A nanobody against acyl carrier protein phosphodiesterase

The target is acyl carrier protein phosphodiesterase from Thermonema, shown here as a sequence that may be one domain of the protein.

Target sequence: MNYLAHCVLSGEEEAVLFGNFIADSVRGKEALNYPPLILRGIRLHHAIDTYTDAHPLVRHSKSLLWATQKHYAAVIVDLVYDHFLAAQFEQWFGCSLWHYTQEVYRIVDAFASYMPPRVQRFYPYMKKQNWLYEYRRREGLQRALEGIGRRSRHANRLAVAMRDIEQHYETLQDDFSSFFPEIQRFSRQWLAYQSTQ

Starting nanobody, the first parent: QVQLVESGGGLVQPGGSLRLSCAASGFTLSKYAMSWVRQAPGEGFEWVSSIFIDGSVIDGDSAKGRFTTSRDDAKNTLYLQMSNLQPEDTGVYYCATGGGGRFLGGSLSWGQGTQVTVSS

Backbone model:
């Protein structure tokens, strides 16, 4: 799962949300240089990814795309799951996605002095263009897929990814809808355990 | 038409208990994260607790150890069991859509509130 999902799974601590947000841009032992609650967010990010990658429903979703996308099926499923979350955000959380994205940006801005260089480079564009909000639209999903295709030199394969997603759209959505409550429970339990340590 | 209607407020002595109810109509309560929120006279809103779709509960600082949030799916009703009430707990109590204090700014629906007064 990607940025939006990780944010909503971060509990009530702002520093944990920030740590989860930056985790992909923090290498190994660099994480230890962060304050304890930011480090907890970085560790939460990896726990979520480990749980997600091992889950049968997520593996099923990846298998639907494997014939055409191979190893790119994983990154495509991550983006597709954020798309379902964004498109159904009001159903999941009873609040406006727009207002939630603004709350995320307020939090990330408050921790700007801890921001890794890679995050400093892309985050102004993420905020200005509101990438977390645009995930709700199939156009936003396609734009994200095209960006990955350019970076990976597999533009032709990823250019057809929207067709593959649309062919399996309802099945992928059912997998997400069954999976997401499980990762929400896992994340809350993980955070509760950490708070007793 | 989506509606949330709180009830069960009233006057209680310090140390007393109350059970608040929030009846939902026009939607299925258990399909959303829901919160209890309160507002003391002249103050801003304070997040009290949230219940998530899976039934798990997260409490705000004011609720820990004293208040219990629950949901009855058959009655489409949210509850707040309050115990050991103190004068600082006086205020209007609302139920709202949204999980956790972070979501309250974007909540899609609020009730009209029920008054709780803790006074000797």
């Amino acid at each position: 799962m990607n940025y939006l999902a990780h944010c909503v799974l971060s509990g009530e601590e702002e520093a944990v949300l920030f740590g989860n947000f930056i985790a992909d841009s923090v290498r190994g032992k660099e994480a230890l240089n962060y304050p304890p609650l930011i480090l907890r967010g970085i560790r939460l990010h990896h726990a979520i990814d480990t749980y997600t990658d091992a889950h049968p429903l997520v593996r099923h979703s990846k298998s639907l795309l494997w014939a055409t996308q191979k190893h790119y099926a994983a990154v495509i499923v991550d983006l597709v799951y954020d798309h379902f979350l964004a498109a159904q955000f009001e159903q999941w959380f009873g609040c406006s996605l727009w207002h939630y994205t603004q709350e995320v940006y307020r939090i990330v801005d408050a921790f700007a002095s801890y921001m890794p260089p890679r995050v400093q480079r892309f985050y102004p564009y993420m905020k200005k263009q509101n990438w977390l909000y645009e995930y709700r639209r199939r156009e936003g999903l396609q734009r994200a897929l095209e960006g990955i295709g350019r970076r990976s030199r597999h533009a032709n394969r990823l250019a057809v990814a929207m067709r593959d997603i649309e062919q399996h759209y309802e099945t992928l959505q059912d997998d997400f809808s069954s999976f997401f409550p499980e990762i929400q429970r896992f994340s809350r339990q993980w955070l509760a355990y950490q708070s007793t340590q | 038409q989506v509606q949330l209607v709180e009830s069960g407020g009233g006057l209680v002595q310090p140390g007393g208990s109350l059970r608040l109810s929030c009846a939902a109509s026009g939607f299925t309560l258990s399909k959303y994260a829901m919160s209890w929120v309160r507002q003391a006279p002249g103050e801003g809103f304070e997040w009290v607790s949230s219940i998530f779709i899976d039934g798990s509960v997260i409490d705000g600082d004011s609720a820990k150890g004293r208040f219990t949030t629950s949901r009855d799916d058959a009655k489409n009703t949210l509850y707040l069991q309050m115990s050991n009430l103190q004068p600082e707990d006086t205020g209007v109590y609302y139920c709202a859509t949204g999980g956790g204090g972070r979501f309250l700014g974007g909540s899609l629906s609020w009730g009209q509130g029920t008054q709780v007064t803790v006074s000797s």

Residues are numbered sequentially along each chain as shown, not by an antibody scheme. Every structure and every outcome below is computed, not measured: the rankings come from a model's own score for the interface, and whether any of these designs binds in reality is unknown.

The first variant has lysine in place of Gly98, in CDR3, the third and longest binding loop of the nanobody. It is a poorer predicted binder than the parent, so Gly98 stays. In the parent, the backbone of Gly98 hydrogen-bonds with the backbone of the target's Phe93. In the variant, the model cannot settle on a position for Lys98. Glycine has no side chain, so a likely reason is that this close backbone contact leaves little room for a long one.

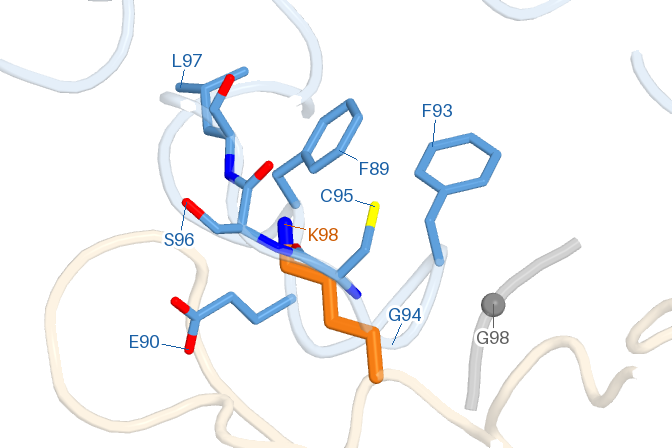
Lysine in place of Gly98, with the old side chain in gray, the new one in orange and target residues, including Phe93 and Gly94, in blue. The close-ups each come from a single predicted structure, whose polar contacts are dashed; the text goes by what most predictions agree on, which may be fewer bonds.

Next come two neighboring edits made together, further along CDR3: proline in place of Gly106 and glycine in place of Ser107. Predicted affinity is lower, and the parent is kept. Gly106 pairs backbone to backbone with the target's Ser96, while Ser107 only grazes Gly94 and Cys95. Neither new residue is placed with confidence. Proline's ring stiffens the chain and limits its backbone hydrogen bonding, which may disturb the pairing with Ser96, but because the edits arrive together, neither can be blamed alone.

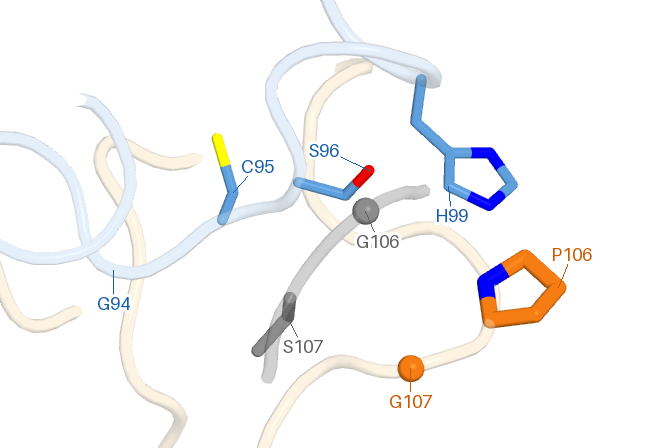
Proline in place of Gly106 and glycine in place of Ser107, near the target's Gly94, Cys95, Ser96 and His99.

The following variant carries isoleucine in place of Arg102, in the middle of CDR3. This is a poorer predicted binder, and Arg102 remains. The arginine side chain reaches a good deal of the target: it hydrogen-bonds to the backbone of Gly11 and Glu12, and lies against Glu12, Leu17, Tyr100, Glu103 and Ile107. Ile102 has no dependable position in the model. Isoleucine is greasy and uncharged, so it probably cannot replace what a long, positive side chain does beside the target's acidic Glu12 and Glu103.

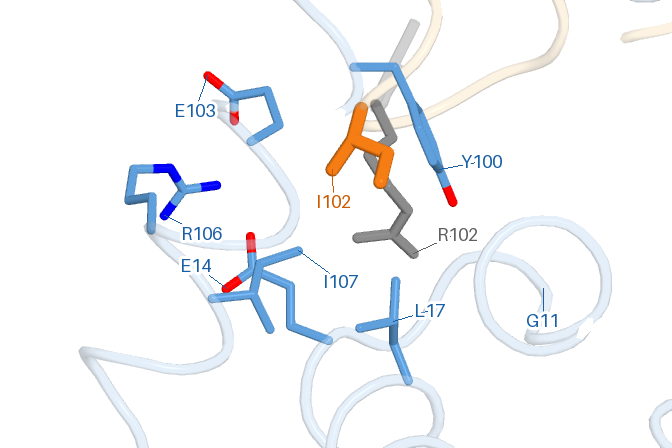
Isoleucine in place of Arg102, with target residues including Gly11, Glu14, Tyr100 and Glu103.

Attention moves to CDR2, the second binding loop, with glutamate in place of Phe52. The edit makes a poorer predicted binder and is not carried forward. Phe52 rests its ring against the target's Arg188. On paper a negative glutamate might pair with that positive arginine, yet the model finds no reliable place for Glu52. The inference is that the broad surface of the aromatic ring matters more here than an opposite charge.

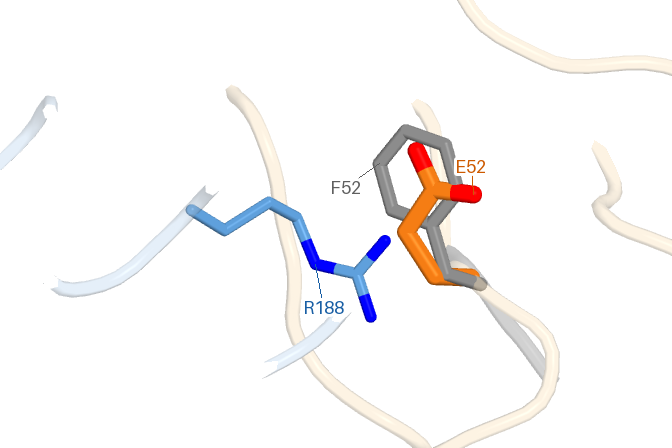
Glutamate in place of Phe52, beside the target's Arg188.

Back in CDR3, another variant puts glutamate in place of Phe103. Predicted affinity is lower than the parent's, and the phenylalanine stays. Phe103 sits among Phe89, Phe93, Cys95 and Tyr100 of the target, a largely aromatic and greasy set of neighbors. Glu103 of the binder (not to be confused with the target's own Glu103) is not confidently placed. A charged side chain is probably poor company for such a surface.

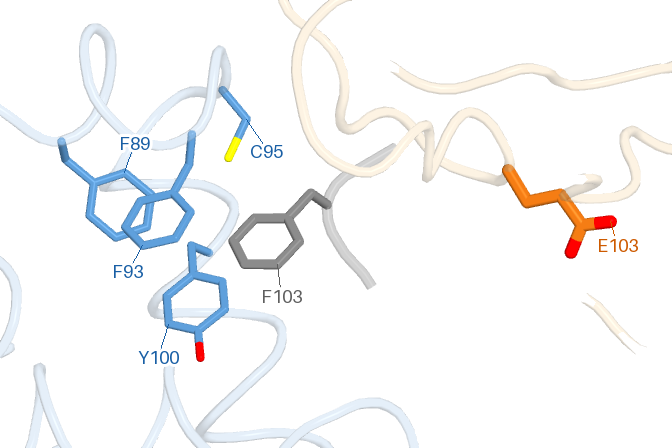
Glutamate in place of the binder's Phe103, with the target's Phe89, Phe93, Cys95 and Tyr100.

Arg102 is edited a second time, now with threonine in its place. This variant too is a poorer predicted binder, leaving the parent unchanged. The contacts at stake are the same: hydrogen bonds to the backbone of Gly11 and Glu12, and packing that extends to Tyr100 and Ile107. Like isoleucine, threonine gets no confident position. It is polar, as arginine is, but short and uncharged, so polarity alone does not seem to be enough; length and positive charge are the likelier needs.

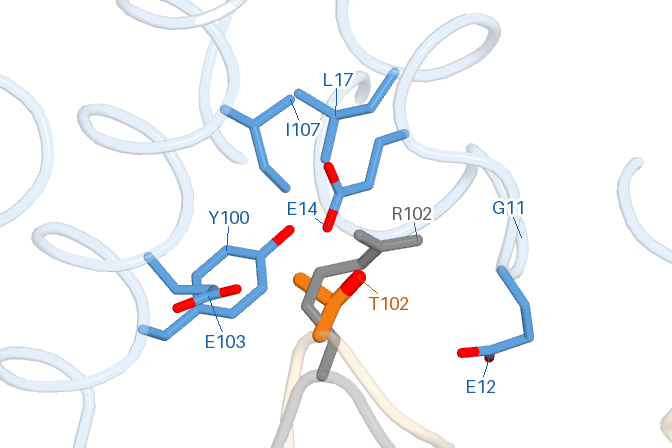
Threonine in place of Arg102, with target residues including Glu12, Glu14, Tyr100 and Glu103.

The next edit is lysine in place of Gly105, near the far end of CDR3. Here the variant is a better predicted binder, and it becomes the new parent. Gly105 makes only a glancing contact with the target's His99. Lys105 still touches His99 lightly and now comes near Glu103 as well. The added contact is thin, but a positive charge near the target's negative Glu103 could plausibly help.

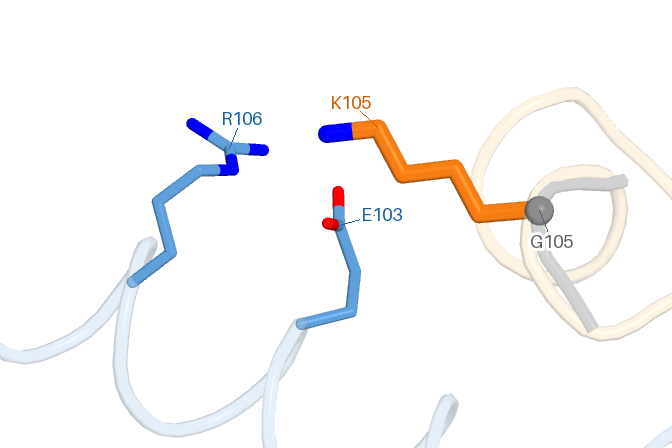
Lysine in place of Gly105, near the target's Glu103 and Arg106.

On this Lys105 parent, a CDR2 edit puts tyrosine in place of Asp54. The result is a poorer predicted binder, and Asp54 is retained. In the parent, Asp54 forms a salt bridge, a pairing of opposite charges, with the target's Arg188. Tyr54 gives that up and lies instead against Trp92 and Pro181, while Tyr32 in CDR1 gains packing on Glu90. New packing is therefore not automatically a net gain; the lost charge pairing may cost more than the ring brings in this setting.

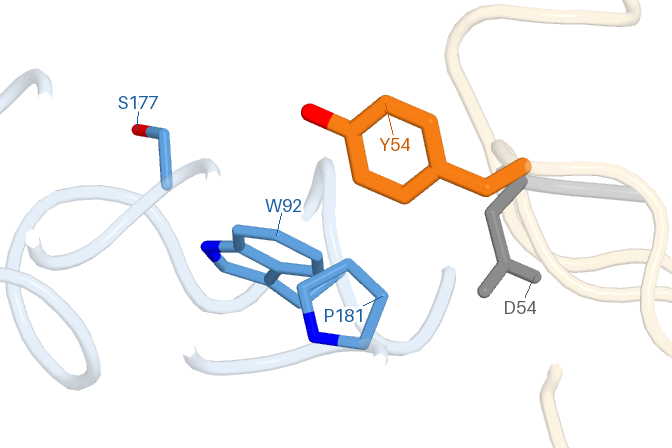
Tyrosine in place of Asp54, with the target's Trp92, Ser177 and Pro181.

Glutamate in place of Gly101, in CDR3, is the next edit. It yields a better predicted binder, and Glu101 is carried forward alongside Lys105. The backbone of residue 101 hydrogen-bonds to the target's Glu12 both before and after. The visible change is elsewhere: Phe103 also packs on Val8. None of this clearly explains the gain, and a negative side chain near the target's negative Glu12 would not be an obvious choice, so the reason stays open.

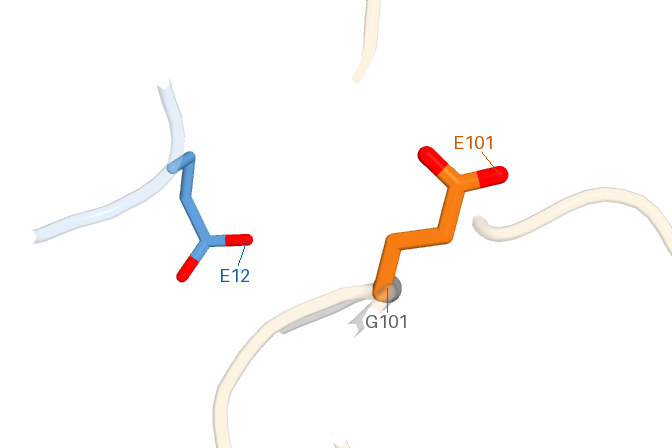
Glutamate in place of Gly101, near the target's Glu12.

In CDR2, asparagine in place of Ser56 gives a poorer predicted binder than the parent, and the serine stays. The contacts offer no explanation: Ser56 touches the target's Arg188 only lightly, and Asn56 does the same.

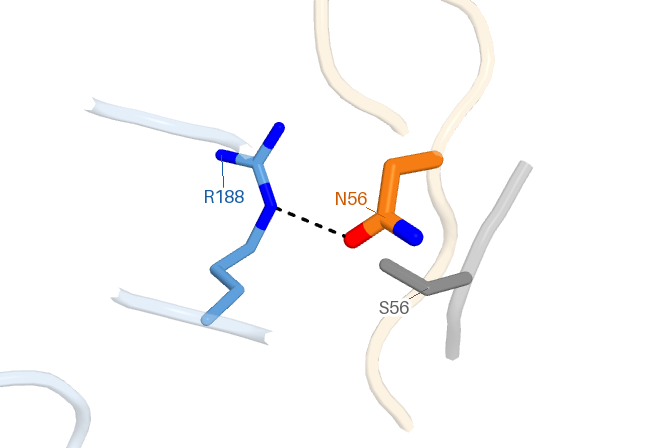
Asparagine in place of Ser56, beside the target's Arg188.

Now arginine takes the place of Gly100, in CDR3. Predicted affinity is much lower, and the parent stands. Gly100 only brushes Glu12 of the target, so little contact is there to lose. Although Arg100 could in principle attract that negative residue, it is given no confident position. Its bulk is the probable problem, in a tight stretch of loop next to the important Arg102.

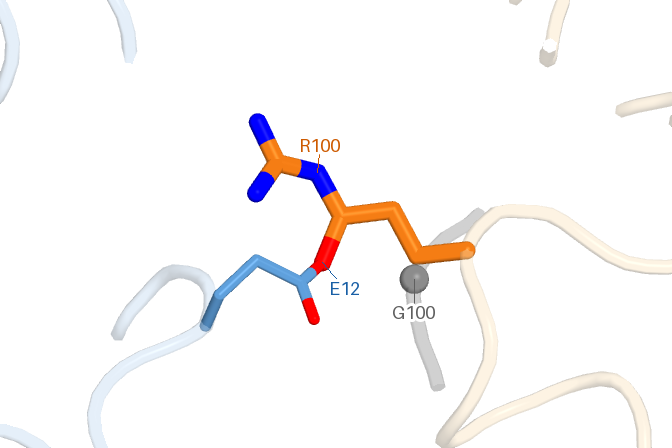
Arginine in place of Gly100, near the target's Glu12.

Two adjacent CDR2 edits come together in the next variant: phenylalanine in place of Ile53 and tyrosine in place of Asp54. This is a far better predicted binder, and both edits enter the parent. Beforehand, Ile53 has no steady contact with the target, and Asp54 bridges to Arg185 and Arg188. Afterwards, Phe53 packs on Gln91 and Trp92, while Tyr54 packs on Trp92 and Pro181 and hydrogen-bonds to Gln184. Elsewhere, Ala33 in CDR1 gains a backbone pairing with Gln91 and packing on Phe93, while Glu101 and Leu108 each lose a backbone hydrogen bond. Two aromatic rings around the target's Trp92 plausibly outweigh the lost salt bridge. The tyrosine alone scored worse, but on an earlier parent without Glu101, so the pair cannot be cleanly divided.

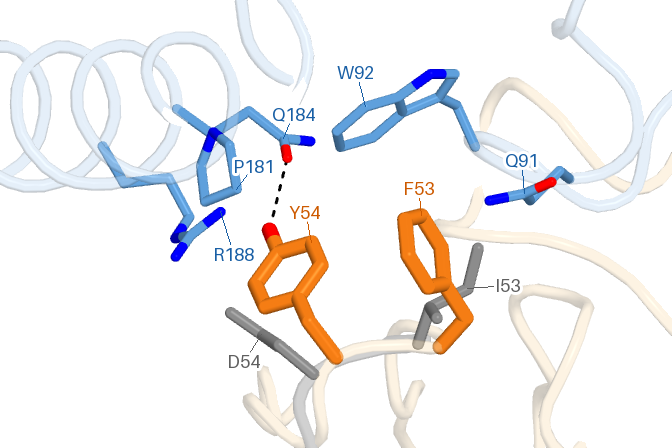
Phenylalanine in place of Ile53 and tyrosine in place of Asp54, with target residues including Gln91, Trp92, Pro181 and Gln184.

With Phe53 kept, serine in place of Tyr54 tests that position by itself. Predicted affinity is much lower, and Tyr54 stays. The packing on Trp92 and Pro181 and the hydrogen bond to Gln184 vanish; Ser54 just grazes Ser177. The whole binder also shifts on the target, with Ala33 and Phe52 moving from Phe93 to Trp92. Serine is probably too small to fill the tyrosine's place, so in this parent Tyr54 looks important to the predicted pose.

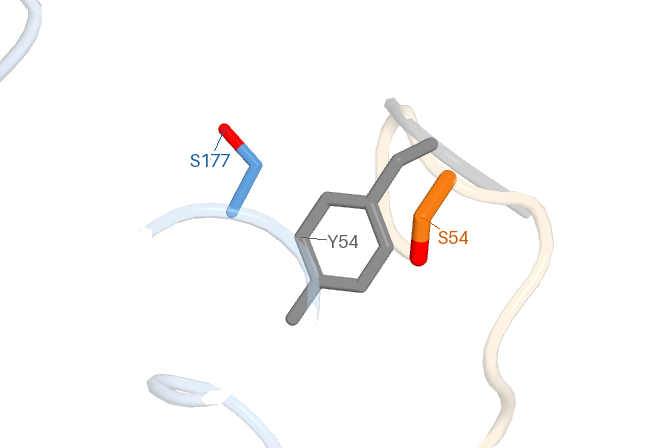
Serine in place of Tyr54, near the target's Ser177.

Another double edit follows: asparagine in place of Tyr32, in CDR1, and tryptophan in place of Phe53. The variant is a far poorer predicted binder, and the parent keeps both aromatic residues. Tyr32 packs on the target's Glu90 and Gln91, and Phe53 on Gln91 and Trp92; neither replacement is confidently placed. Asparagine offers no ring, and tryptophan is bulkier than phenylalanine, but nothing here separates the two effects.

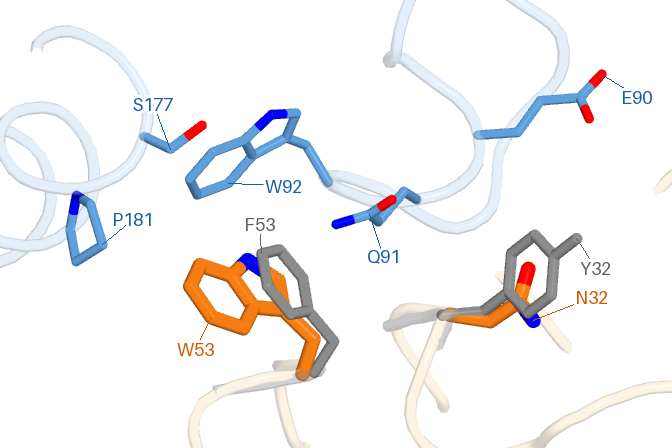
Asparagine in place of Tyr32 and tryptophan in place of Phe53, with target residues including Glu90, Gln91 and Trp92.

Position 56 returns, this time with aspartate in place of Ser56. The variant is a better predicted binder and becomes the parent. Where Ser56 lightly touches Arg188, Asp56 forms salt bridges with both Arg185 and Arg188. A negative charge suits this positive patch, and it likely restores some of the pairing given up when Asp54 became tyrosine.

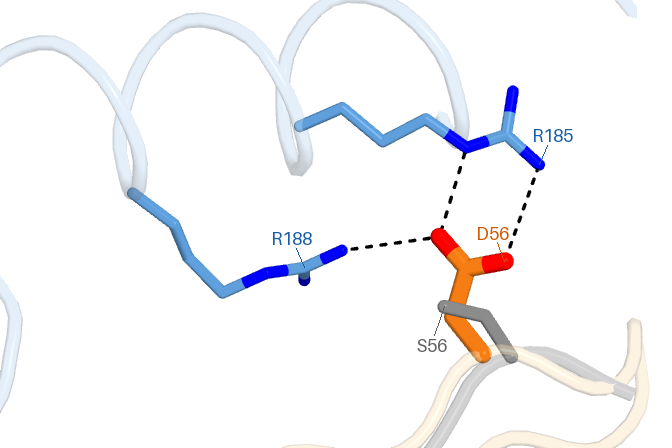
Aspartate in place of Ser56, with the target's Arg185 and Arg188.

The last variant has histidine in place of Leu108, at the end of CDR3. It is a poorer predicted binder, so the leucine remains. Leu108 packs on Glu90, Gly94, Cys95 and Ser96. His108 keeps most of that packing, loses Gly94, and adds hydrogen bonds to Glu90 and to the backbone of Ser96. More hydrogen bonds do not mean a better score; the greasy leucine may simply suit this spot better.

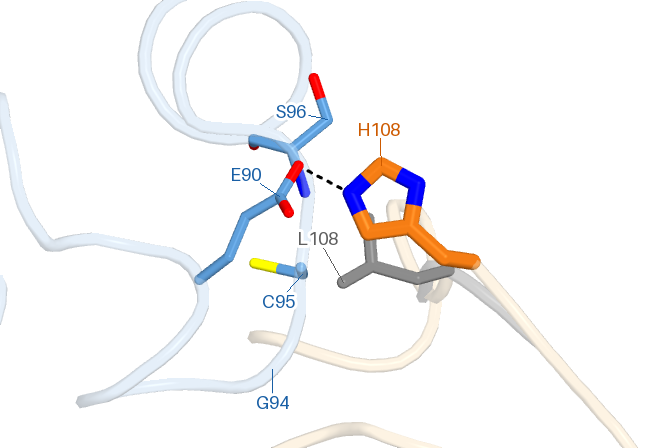
Histidine in place of Leu108, with the target's Glu90, Gly94, Cys95 and Ser96.

The overall best is therefore the parent holding Phe53, Tyr54, Asp56, Glu101 and Lys105, a far better predicted binder than the starting nanobody.

Final design: QVQLVESGGGLVQPGGSLRLSCAASGFTLSKYAMSWVRQAPGEGFEWVSSIFFYGDVIDGDSAKGRFTTSRDDAKNTLYLQMSNLQPEDTGVYYCATGGGERFLKGSLSWGQGTQVTVSS

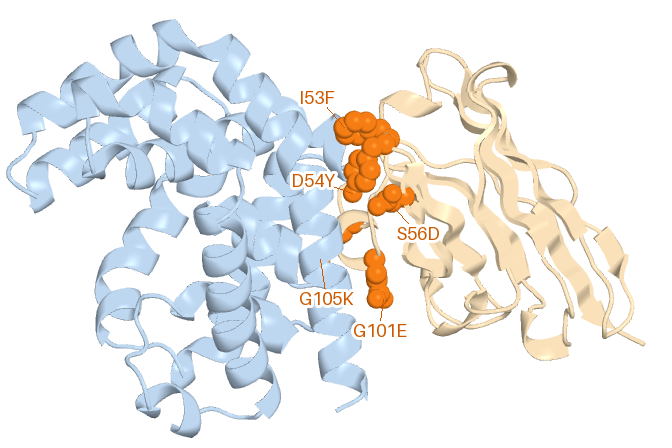
The whole final complex, with the target in pale blue, the binder in pale orange and the side chains that differ from the start as orange spheres.

What does this target want from a binder? The predictions favor aromatic side chains around Trp92 and Phe93. Phe103 belongs among Phe89, Phe93, Cys95 and Tyr100, and Phe52 is better left aromatic; glutamate scores worse at both. Tyr54 matters once Phe53 is beside it, though the tyrosine scored worse without that partner. Tyr32 and Phe53 are best kept together, since only their joint replacement was tried.

Charge should match the surface. Arg102 suits the acidic stretch around Glu12, Glu14 and Glu103, where neither isoleucine nor threonine will do. Asp56 suits Arg185 and Arg188, while asparagine, similar in shape but uncharged, does not help. Lys105 and Glu101 are also favored, with less obvious reasons.

Finally, the predictions advise against long side chains at Gly98 and Gly100, and against trading Leu108 for histidine. Changing Gly106 and Ser107 together is also unfavorable, though which of the two matters remains unknown.